# Reading a Protease Inhibitor's Binding Site, One Replacement at a Time

What stands out on this target? A tryptophan in a loop, with an arginine and a proline just before it and an aspartate just after: charge, rigidity and a broad aromatic face in four consecutive residues. The target is an inhibitor of cysteine peptidase from Pseudomonadota, and the binder is an antibody Fv.

Target sequence: MSDRVVTRNDQGRTITVQTGDAIVLRIEENLSTGYNWDIAAESGPVLALQHSEHVAATGGLMGCSGMRLLHFVAQAPGSQPIRLQLRRPWDPPNQAIDQFSVTVVVN

Starting binder: VH: EVQLVESGGGLVKPGGSLKLSCAASGFIISDYFMSWVRQSPEKRLEWVAEVTPKPGYTYYPDTLTGRFTISRDNAKNTLYLEMTSLRSEDTAMYYCASEYNENNYWGQGTLVTVSA VL: DIVMTQSPSSLAVSVGEKVTMSCRSSQSLSRKYQNVNFLAWFQQKPGQSPKMLIYWASYRLSGVPDRFTGSGSGTDFTLTISSVQAEDLAVYYCKQYYKPHTFGGGTKLEIK

This is the structural model for those sequences.
Amino acid sequence: MSDRVVTRNDQGRTITVQTGDAIVLRIEENLSTGYNWDIAAESGPVLALQHSEHVAATGGLMGCSGMRLLHFVAQAPGSQPIRLQLRRPWDPPNQAIDQFSVTVVVN
Amino acid sequence: EVQLVESGGGLVKPGGSLKLSCAASGFIISDYFMSWVRQSPEKRLEWVAEVTPKPGYTYYPDTLTGRFTISRDNAKNTLYLEMTSLRSEDTAMYYCASEYNENNYWGQGTLVTVSA
Amino acid sequence: DIVMTQSPSSLAVSVGEKVTMSCRSSQSLSRKYQNVNFLAWFQQKPGQSPKMLIYWASYRLSGVPDRFTGSGSGTDFTLTISSVQAEDLAVYYCKQYYKPHTFGGGTKLEIK
């Protein structure tokens, strides 16, 4: 078992992990803009979202920017995308101001 | 220094129209959620309009849709609220604000009185 | 619309006392798979505009004294002032922003 960190630099890539591996997606989230990362296409049977959190910016500045952390477990072999949209909860999906995606292959 | 200064309030008869202005300085309004919030004589707060950062989508409460229009002039860094078909229940102090998440900027308000 | 109910409508305390006030929503303010609640607390001092103290139920804005604490989740939220100061005389409002914004009716804090 190992942890795989996924960041903005992985945009559009395919990453490969083993069944049972943990995947931590870290992506910048600026609270002052009023937008939050949301899951546009949630998992099928391959990945399980365990936990989602926002952590303060490096250096302890509340309210400037921070990181969205999404914690997945690779629970079954297969291929599954992780797709995120930056939007408010009540905005329509087509009004997202940013997107992120990776494809996860689990062996 | 961030400032929001509302103007254009006053006394108007029922059925009338009024256009409020909010001059902003110290920040670029098109980068932030901007809103109008009103406070009744009974001190009840009500959100009445919002415009998003670029590209500038607008939102209203269902009860006000069709009567109130929010707009902005990015070149003048000014927010507007056009109000039509005014009723006595629209009497309130109208605040221009950017108060979404960590933004906390409010004007002093401009008073609108709708009375026969 | 999400209805926000605040209690008590008013209270009076002495400087240095702890104050707790409640805000309840008609629907959950939690976003699915998110660990945040879309609730903000505002303070309006006499003759002044409102100002936000807390967003996401518990995140204090910069410059807000640490005696102000927001807590709660789902439908039940609390603002606590651990040791009230004279300058805390105000009406306190909660607002949800999970759906188009709605405010509570306010809690008036008076200083004895």

How are the residues named? Each chain is numbered sequentially as shown. The prefix H: marks the binder's heavy chain and L: its light chain; residues without a prefix belong to the target. The tryptophan is Trp90, after Arg88 and Pro89.

What does the starting design do there? In the model, H:Glu50 forms a salt bridge with Arg88, L:Tyr98 packs on Pro89, and L:Pro100 packs on Trp90.

How solid is all this? Nobody has made or tested any of these binders; every structure and every effect on binding is computed.

## Trial 1

Two replacements: H:E102D in CDR-H3 and L:P100G in CDR-L3. H:Glu102 packs on Ser32 and hydrogen-bonds to the backbone of Gly63; L:Pro100 packs on Trp90. Is the double variant predicted to be a stronger binder than the starting design?

Result: No, it's a weaker binder, by prediction. The starting design remains the best design so far. The model can't place either new side chain reliably. Glycine probably gives up the surface that proline offers Trp90, but the pair can't show which replacement costs more.

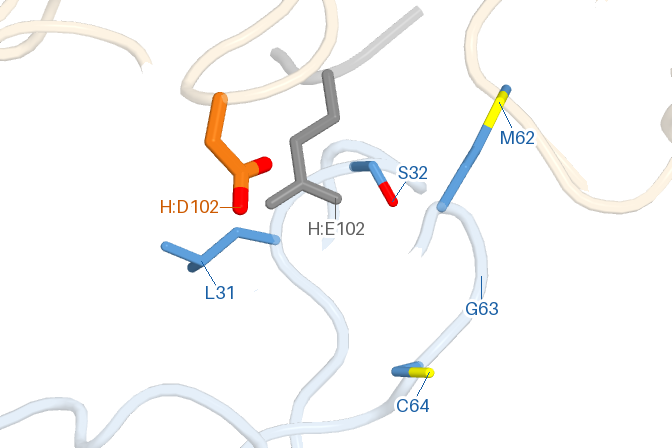
H:E102D in close-up, with the old side chain gray, the new one orange and target residues, including Ser32 and Gly63, blue. The close-ups each come from a single predicted structure, whose polar contacts are dashed; the text follows the consensus of the predictions, so the two can differ.

## Trial 2

Three replacements: H:N103T in CDR-H3, L:W56Y in CDR-L2 and L:H101W in CDR-L3. H:Asn103 only grazes Ser32, L:Trp56 packs on Leu31 and Asn36, and L:His101 sits loosely near Arg88 and Trp90. Is any binding benefit predicted from the set?

Result: None. Together they're a predicted liability, and the starting design stays in place. None of the new side chains has a dependable position, so the contacts don't explain the loss or assign it to one replacement.

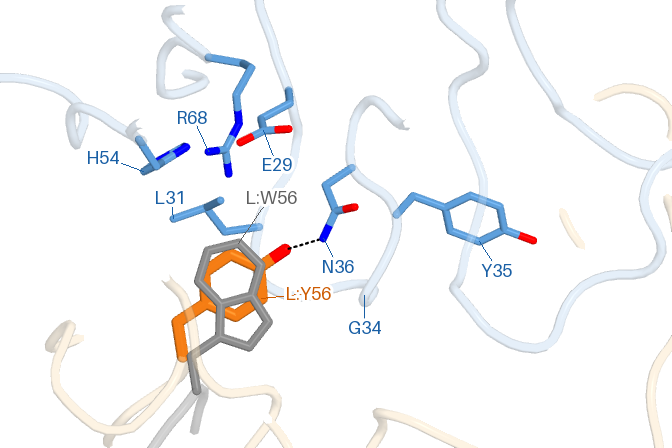
L:W56Y in close-up, near target residues including Leu31 and Asn36.

## Trial 3

Two replacements in CDR-L1: L:R31E and L:Q34R. L:Arg31 packs on Asp38 and Pro89 and forms a salt bridge with Asp38, though Arg87 is a like charge nearby. L:Gln34 hydrogen-bonds to Arg68 and to the backbone of Trp37. What's the predicted verdict?

Result: Unfavourable, with weaker binding predicted. The starting design is kept. Neither new side chain is placed with confidence. Charge is the likely problem: glutamate would face Asp38, and arginine would approach Arg68. The two effects aren't separated.

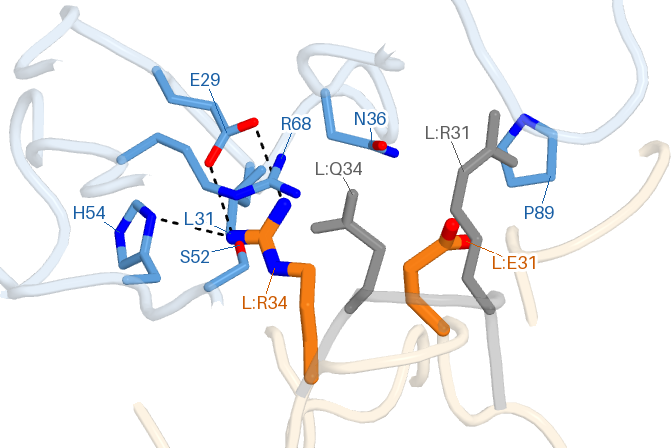
L:Q34R and L:R31E in close-up, near target residues including Asn36, Arg68 and Pro89.

## Trial 4

Three replacements: H:Y57R in CDR-H2, H:E102D in CDR-H3 and L:R31K in CDR-L1. H:Tyr57 packs on Gln95; H:Glu102 and L:Arg31 have the contacts already described. Describe the change in predicted affinity.

Result: Predicted affinity rises, and all three replacements carry forward in the new best design so far. The binder shifts on the target. H:Arg57 packs on Gln95 and hydrogen-bonds to its backbone; H:Asp102 has only loose contacts, including Ala57 and Gly66. L:Lys31 keeps the salt bridge with Asp38 and adds a hydrogen bond to Asn36. H:Phe33 gives up Arg88 for Asn30 and Ile97. Retaining positive charge near Asp38 probably helps, but no replacement earns sole credit.

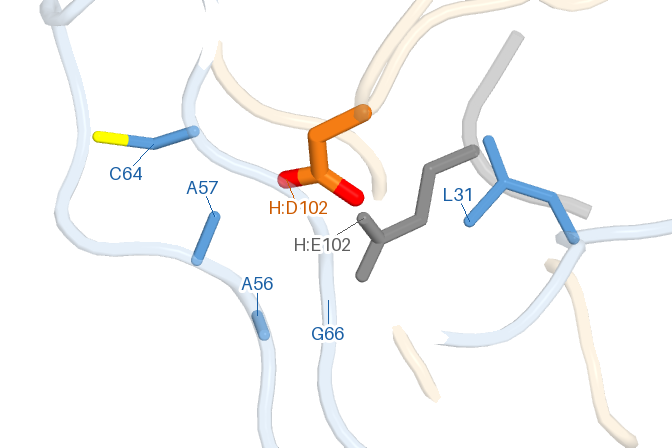
H:E102D in close-up, the old binder laid onto the new pose, near target residues including Leu31, Ala57 and Gly66.

## Trial 5

Three replacements: H:N101G in CDR-H3, L:Q34N in CDR-L1 and L:Y59F in CDR-L2. H:Asn101 now packs on Gly63, L:Gln34 hydrogen-bonds to Asn36, and L:Tyr59 packs on His54 and hydrogen-bonds to its backbone. Is this a predicted gain-of-affinity set?

Result: No, it's predicted to reduce affinity, so the best design so far is unchanged. The new side chains have no trustworthy placement. Each replacement trims size or polarity, which may cost contacts, but their shares are unknown.

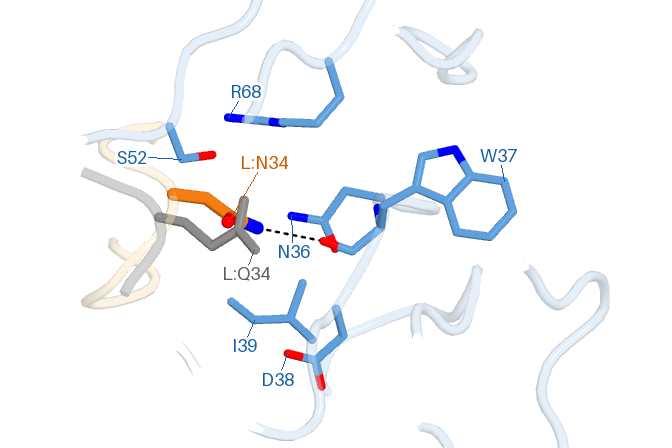
L:Q34N in close-up, near target residues including Asn36, Trp37 and Arg68.

## Trial 6

Two replacements: H:Y59L in CDR-H2 and L:Y98L in CDR-L3. H:Tyr59 packs on Arg88, and L:Tyr98 packs on Pro89. Does the pair strengthen predicted binding to the target?

Result: No, binding is predicted to get much weaker, and the pair is dropped. Neither leucine is positioned reliably. Both replacements remove an aromatic ring beside the Arg88–Pro89 stretch, a plausible cause, though the pair doesn't show which loss matters more.

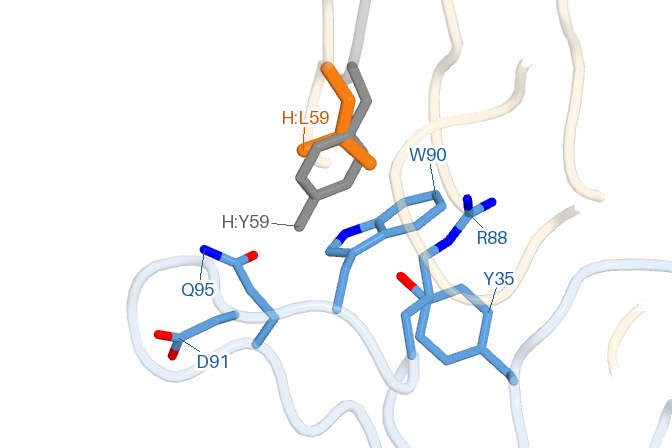
H:Y59L in close-up, near target residues including Arg88, Trp90 and Gln95.

## Trial 7

One replacement: L:P100G in CDR-L3, this time alone. L:Pro100 still packs on Trp90. Is the L:P100G variant predicted to be a stronger binder?

Result: No, it's a far weaker binder, by prediction, and proline stays. The model has no firm position for the glycine. With no side chain, glycine probably can't replace proline's packing on Trp90. Here the predicted loss belongs to this replacement alone.

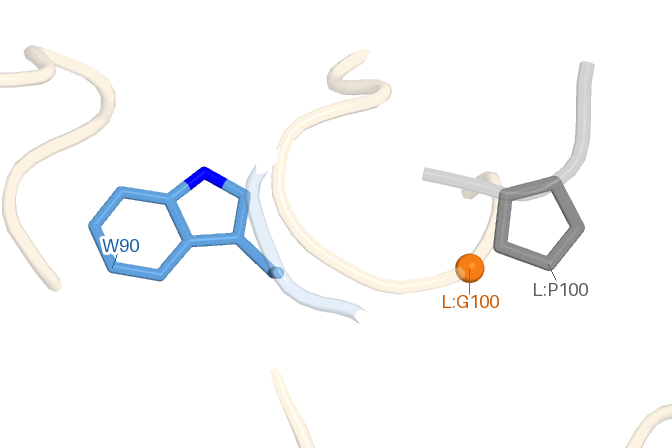
L:P100G in close-up, beside target Trp90.

## Trial 8

Three replacements: H:E99D and H:N101G in CDR-H3, and L:P100G in CDR-L3. H:Glu99 packs on Leu31, Ser32 and Thr33, hydrogen-bonds to all three backbones, and also hydrogen-bonds to the Ser32 side chain. H:Asn101 packs on Gly63, and L:Pro100 on Trp90. Any predicted binding benefit?

Result: None. The trio is a predicted liability, and the best design so far stands. H:Asp99 loses every steady target contact, while the glycines come only loosely near Leu31 and Trp90. New packing by H:Asp102 on Leu31 and H:Tyr105 on Met62 doesn't compensate. Aspartate is shorter than glutamate, which may explain the lost contacts, but L:P100G is already costly alone.

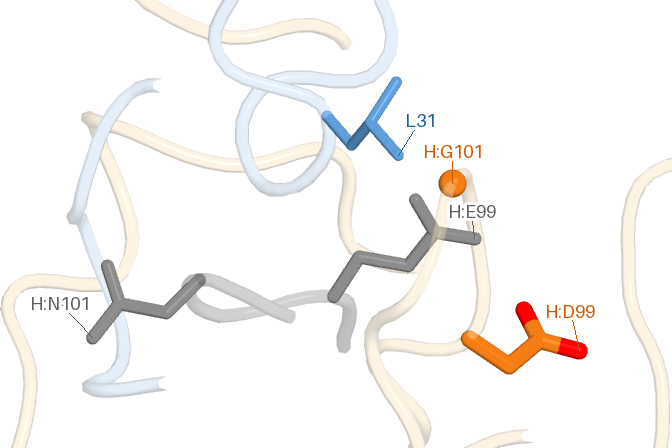
H:E99D and H:N101G in close-up, the old binder laid onto the new pose, beside target Leu31.

## Trial 9

Three replacements: H:Y59L in CDR-H2, H:Y100F in CDR-H3 and L:Y98N in CDR-L3. H:Tyr59 packs on Arg88 and L:Tyr98 on Pro89, while H:Tyr100 has no steady target contact. What's the predicted verdict?

Result: Unfavourable, with much weaker binding predicted. None of the three is adopted, and none is confidently placed. Losing the aromatic rings at H:59 and L:98 is a reasonable suspect, but the trial doesn't isolate either.

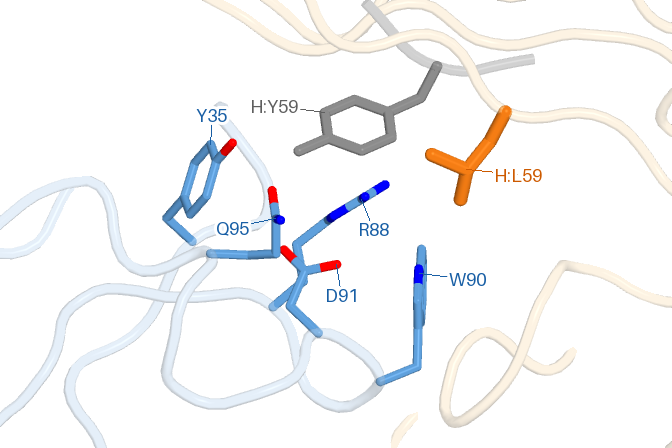
H:Y59L in close-up, near target residues including Tyr35, Arg88 and Asp91.

## Trial 10

Two replacements: L:V36L in CDR-L1 and L:H101F in CDR-L3. L:Val36 lies loosely near Ser52 and Arg68; L:His101 packs on Thr33 and hydrogen-bonds to its backbone. Describe the change in predicted affinity.

Result: Predicted affinity rises, and both replacements join the best design so far. L:Leu36 packs on Asn36 and Arg68. L:Phe101 loses the hydrogen bond but packs on both Thr33 and Trp90. Some contacts elsewhere disappear, including H:Phe33 on Ile97. Larger nonpolar side chains probably suit these spots, though the credit is shared.

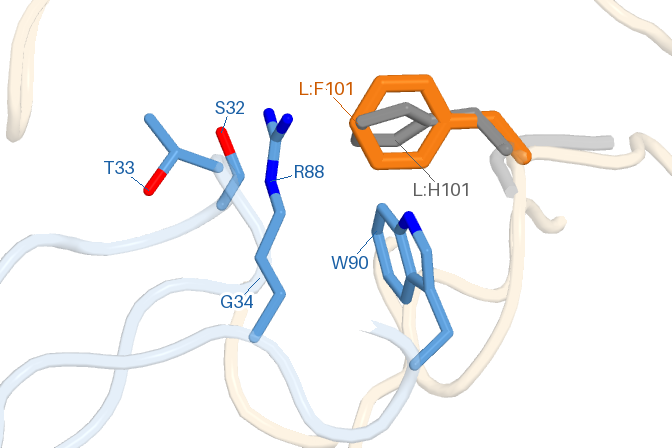
L:H101F in close-up, near target residues including Thr33 and Trp90.

## Trial 11

Three replacements: H:Y100T in CDR-H3, and L:Y97L and L:Y98K in CDR-L3. H:Tyr100 has no steady target contact. L:Tyr97 packs on Ser32 and hydrogen-bonds to the backbone of Leu31; L:Tyr98 packs on Pro89. Is this a predicted gain-of-affinity set?

Result: No, it's predicted to reduce affinity sharply, and the three tyrosines remain. The replacements can't be placed reliably. Leucine can't make the side-chain hydrogen bond of L:Tyr97, a likely contributor, but the three effects stay tangled.

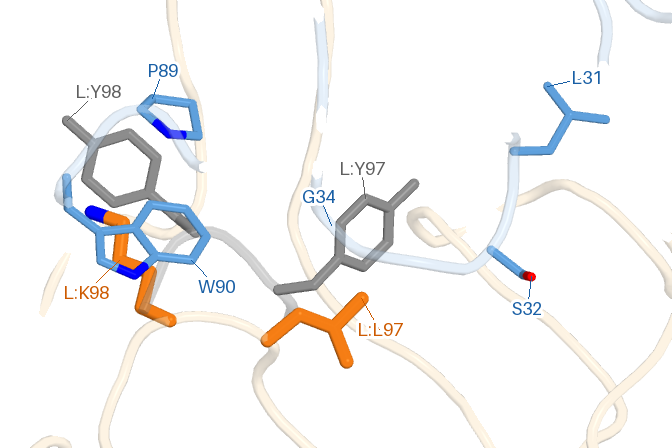
L:Y97L and L:Y98K in close-up, near target residues including Leu31, Ser32 and Pro89.

## Trial 12

Two replacements in CDR-H3 and CDR-L3 respectively: H:N103H and L:Y97S. H:Asn103 has no steady target contact; L:Tyr97 has the Leu31 and Ser32 contacts just described. Does the pair strengthen predicted binding?

Result: No, binding is predicted to get weaker, and the best design so far holds. H:His103 still has no steady target contact, and L:Ser97 is only loosely near residues from Ser32 to Trp90. Serine is polar but much smaller than tyrosine, which probably explains the lost packing.

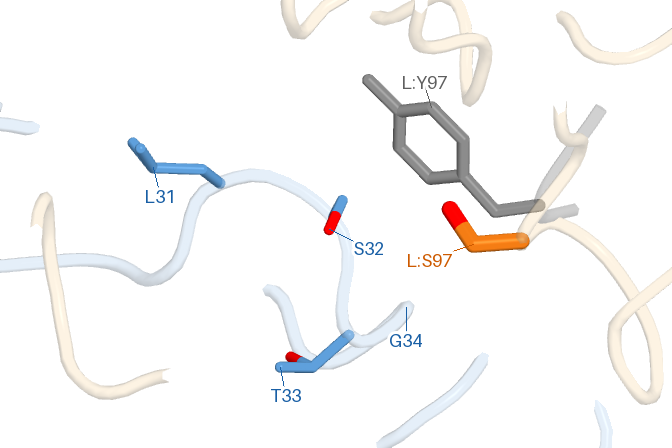
L:Y97S in close-up, near target residues including Leu31 and Ser32.

## Trial 13

One replacement: L:Y97R in CDR-L3. L:Tyr97 again starts with its hydrogen bond to the Leu31 backbone and its packing on Ser32. Is the L:Y97R variant predicted to be a stronger binder?

Result: No, it's a far weaker binder, by prediction, and tyrosine is retained. The binder shifts, leaving L:Arg97 only loosely near Pro89 and Trp90. H:Tyr100 gains packing on Gly34 and Trp90, but L:Lys31 loses Asn36. Arginine's charge and lack of an aromatic ring probably suit this spot poorly.

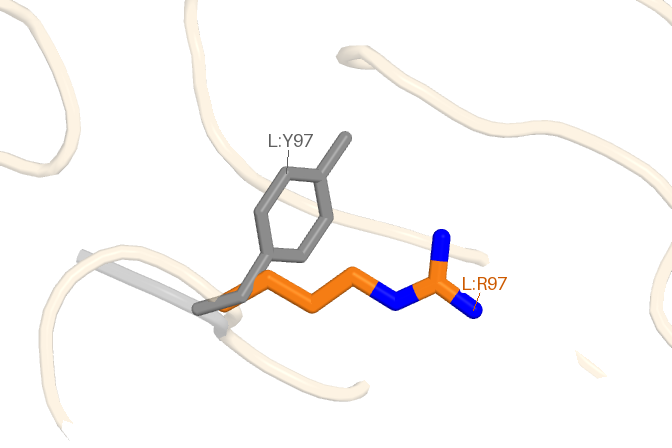
L:Y97R in close-up, the old binder laid onto the new pose, with no target residue close enough to be drawn.

## Trial 14

Two replacements: L:Y55F in the framework and L:F101L in CDR-L3. L:Tyr55 packs on Leu31 and His54 and hydrogen-bonds to His54; L:Phe101 packs on Thr33 and Trp90. Any predicted binding benefit?

Result: None. The pair is a large predicted liability and isn't carried forward. Neither new side chain is confidently placed. Phenylalanine lacks tyrosine's hydroxyl and leucine lacks an aromatic ring; either loss, or both, may contribute.

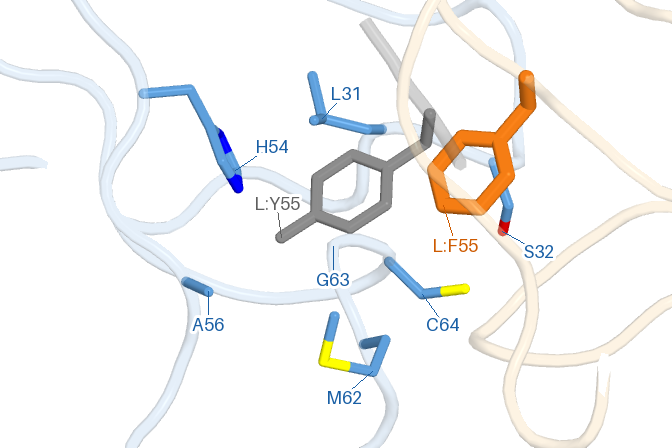
L:Y55F in close-up, near target residues including Leu31 and His54.

## Trial 15

One replacement: H:T52I in CDR-H2. H:Thr52 makes only loose contact with Tyr35. What's the predicted verdict on H:T52I?

Result: Favourable: binding is predicted to improve, and isoleucine enters the best design so far. H:Ile52 sits loosely near Tyr35, Arg88 and Ile97, while some light-chain packing on Ser32 and Asn36 is lost. The added nonpolar surface may help beside Ile97, but such loose contacts explain the gain only partly.

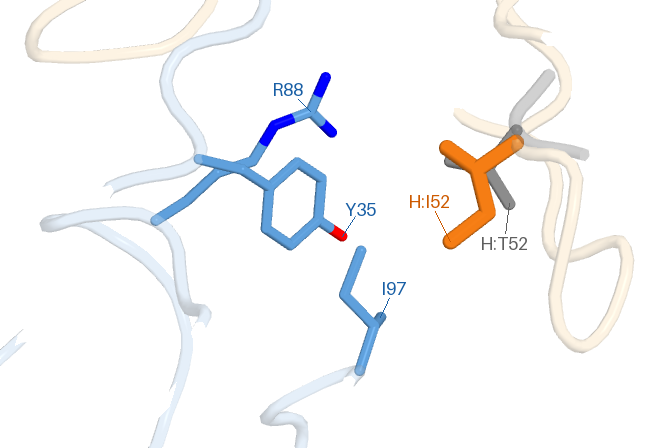
H:T52I in close-up, near target residues Tyr35, Arg88 and Ile97.

## Trial 16

Three replacements: H:Y100R in CDR-H3, L:Y55K in the framework and L:Y97W in CDR-L3. H:Tyr100 now packs on Met62. L:Tyr55 packs on Leu31 and His54 and hydrogen-bonds to His54; L:Tyr97 packs on Ser32 and Gly34 and hydrogen-bonds to the Leu31 backbone. Describe the change in predicted affinity.

Result: Predicted affinity falls sharply, and the three replacements are rejected. None has a reliable placement. All three remove a tyrosine that touches the target, a probable cause, but the damage can't be divided among them.

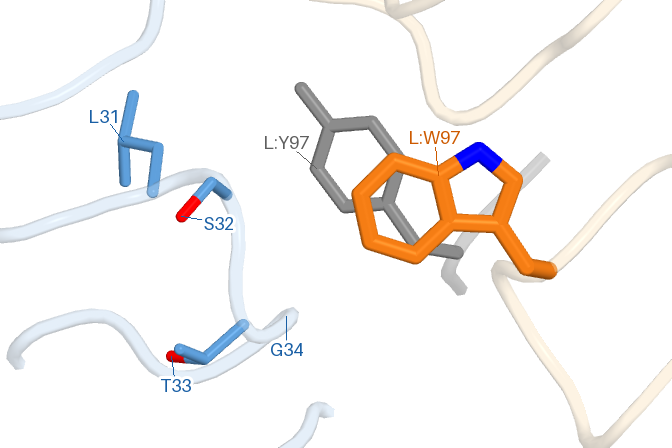
L:Y97W in close-up, near target residues including Leu31, Ser32 and Gly34.

## Which design finishes best?

The design from trial 15 does. It carries H:T52I, H:Y57R, H:E102D, L:R31K, L:V36L and L:H101F, and is predicted to bind far better than the starting design. Confidence in its modelled interface is moderate.

Final binder: VH: EVQLVESGGGLVKPGGSLKLSCAASGFIISDYFMSWVRQSPEKRLEWVAEVIPKPGRTYYPDTLTGRFTISRDNAKNTLYLEMTSLRSEDTAMYYCASEYNDNNYWGQGTLVTVSA VL: DIVMTQSPSSLAVSVGEKVTMSCRSSQSLSKKYQNLNFLAWFQQKPGQSPKMLIYWASYRLSGVPDRFTGSGSGTDFTLTISSVQAEDLAVYYCKQYYKPFTFGGGTKLEIK

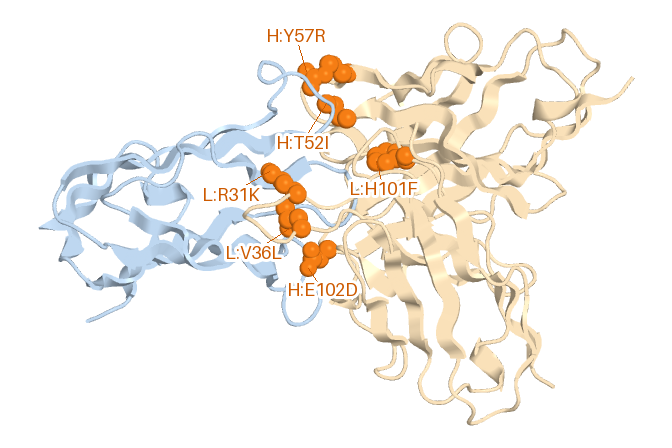
The whole final complex, with the target pale blue, the binder pale orange and the side chains that differ from the start shown as orange spheres.

## What does this target want from a binder?

Around Trp90, the predictions favor proline at L:100 and a broad aromatic at L:101. Glycine at L:100 is the clearest thing to avoid, since it does great predicted harm alone. Phenylalanine at L:101 arrives in a favorable pair; tryptophan and leucine there appear only in losing combinations.

Along Leu31 to Gly34, they favor tyrosine at L:97, which combines packing with a side-chain hydrogen bond. Arginine fails there alone; leucine, serine and tryptophan fail only in company. Glutamate at H:99 also looks valuable, though its one replacement is tested alongside others.

Near Arg88 and Pro89, tyrosines at H:59 and L:98 look worth keeping, but neither is tested alone. H:Glu50 keeps its modelled salt bridge with Arg88 in the final design and is never replaced.

Beside Asp38, a positive side chain at L:31 makes sense, and glutamate is a doubtful choice. Near Tyr35 and Ile97, isoleucine at H:52 is favored on its own. Arginine at H:57, aspartate at H:102 and leucine at L:36 belong to improving combinations, so their separate worth remains open.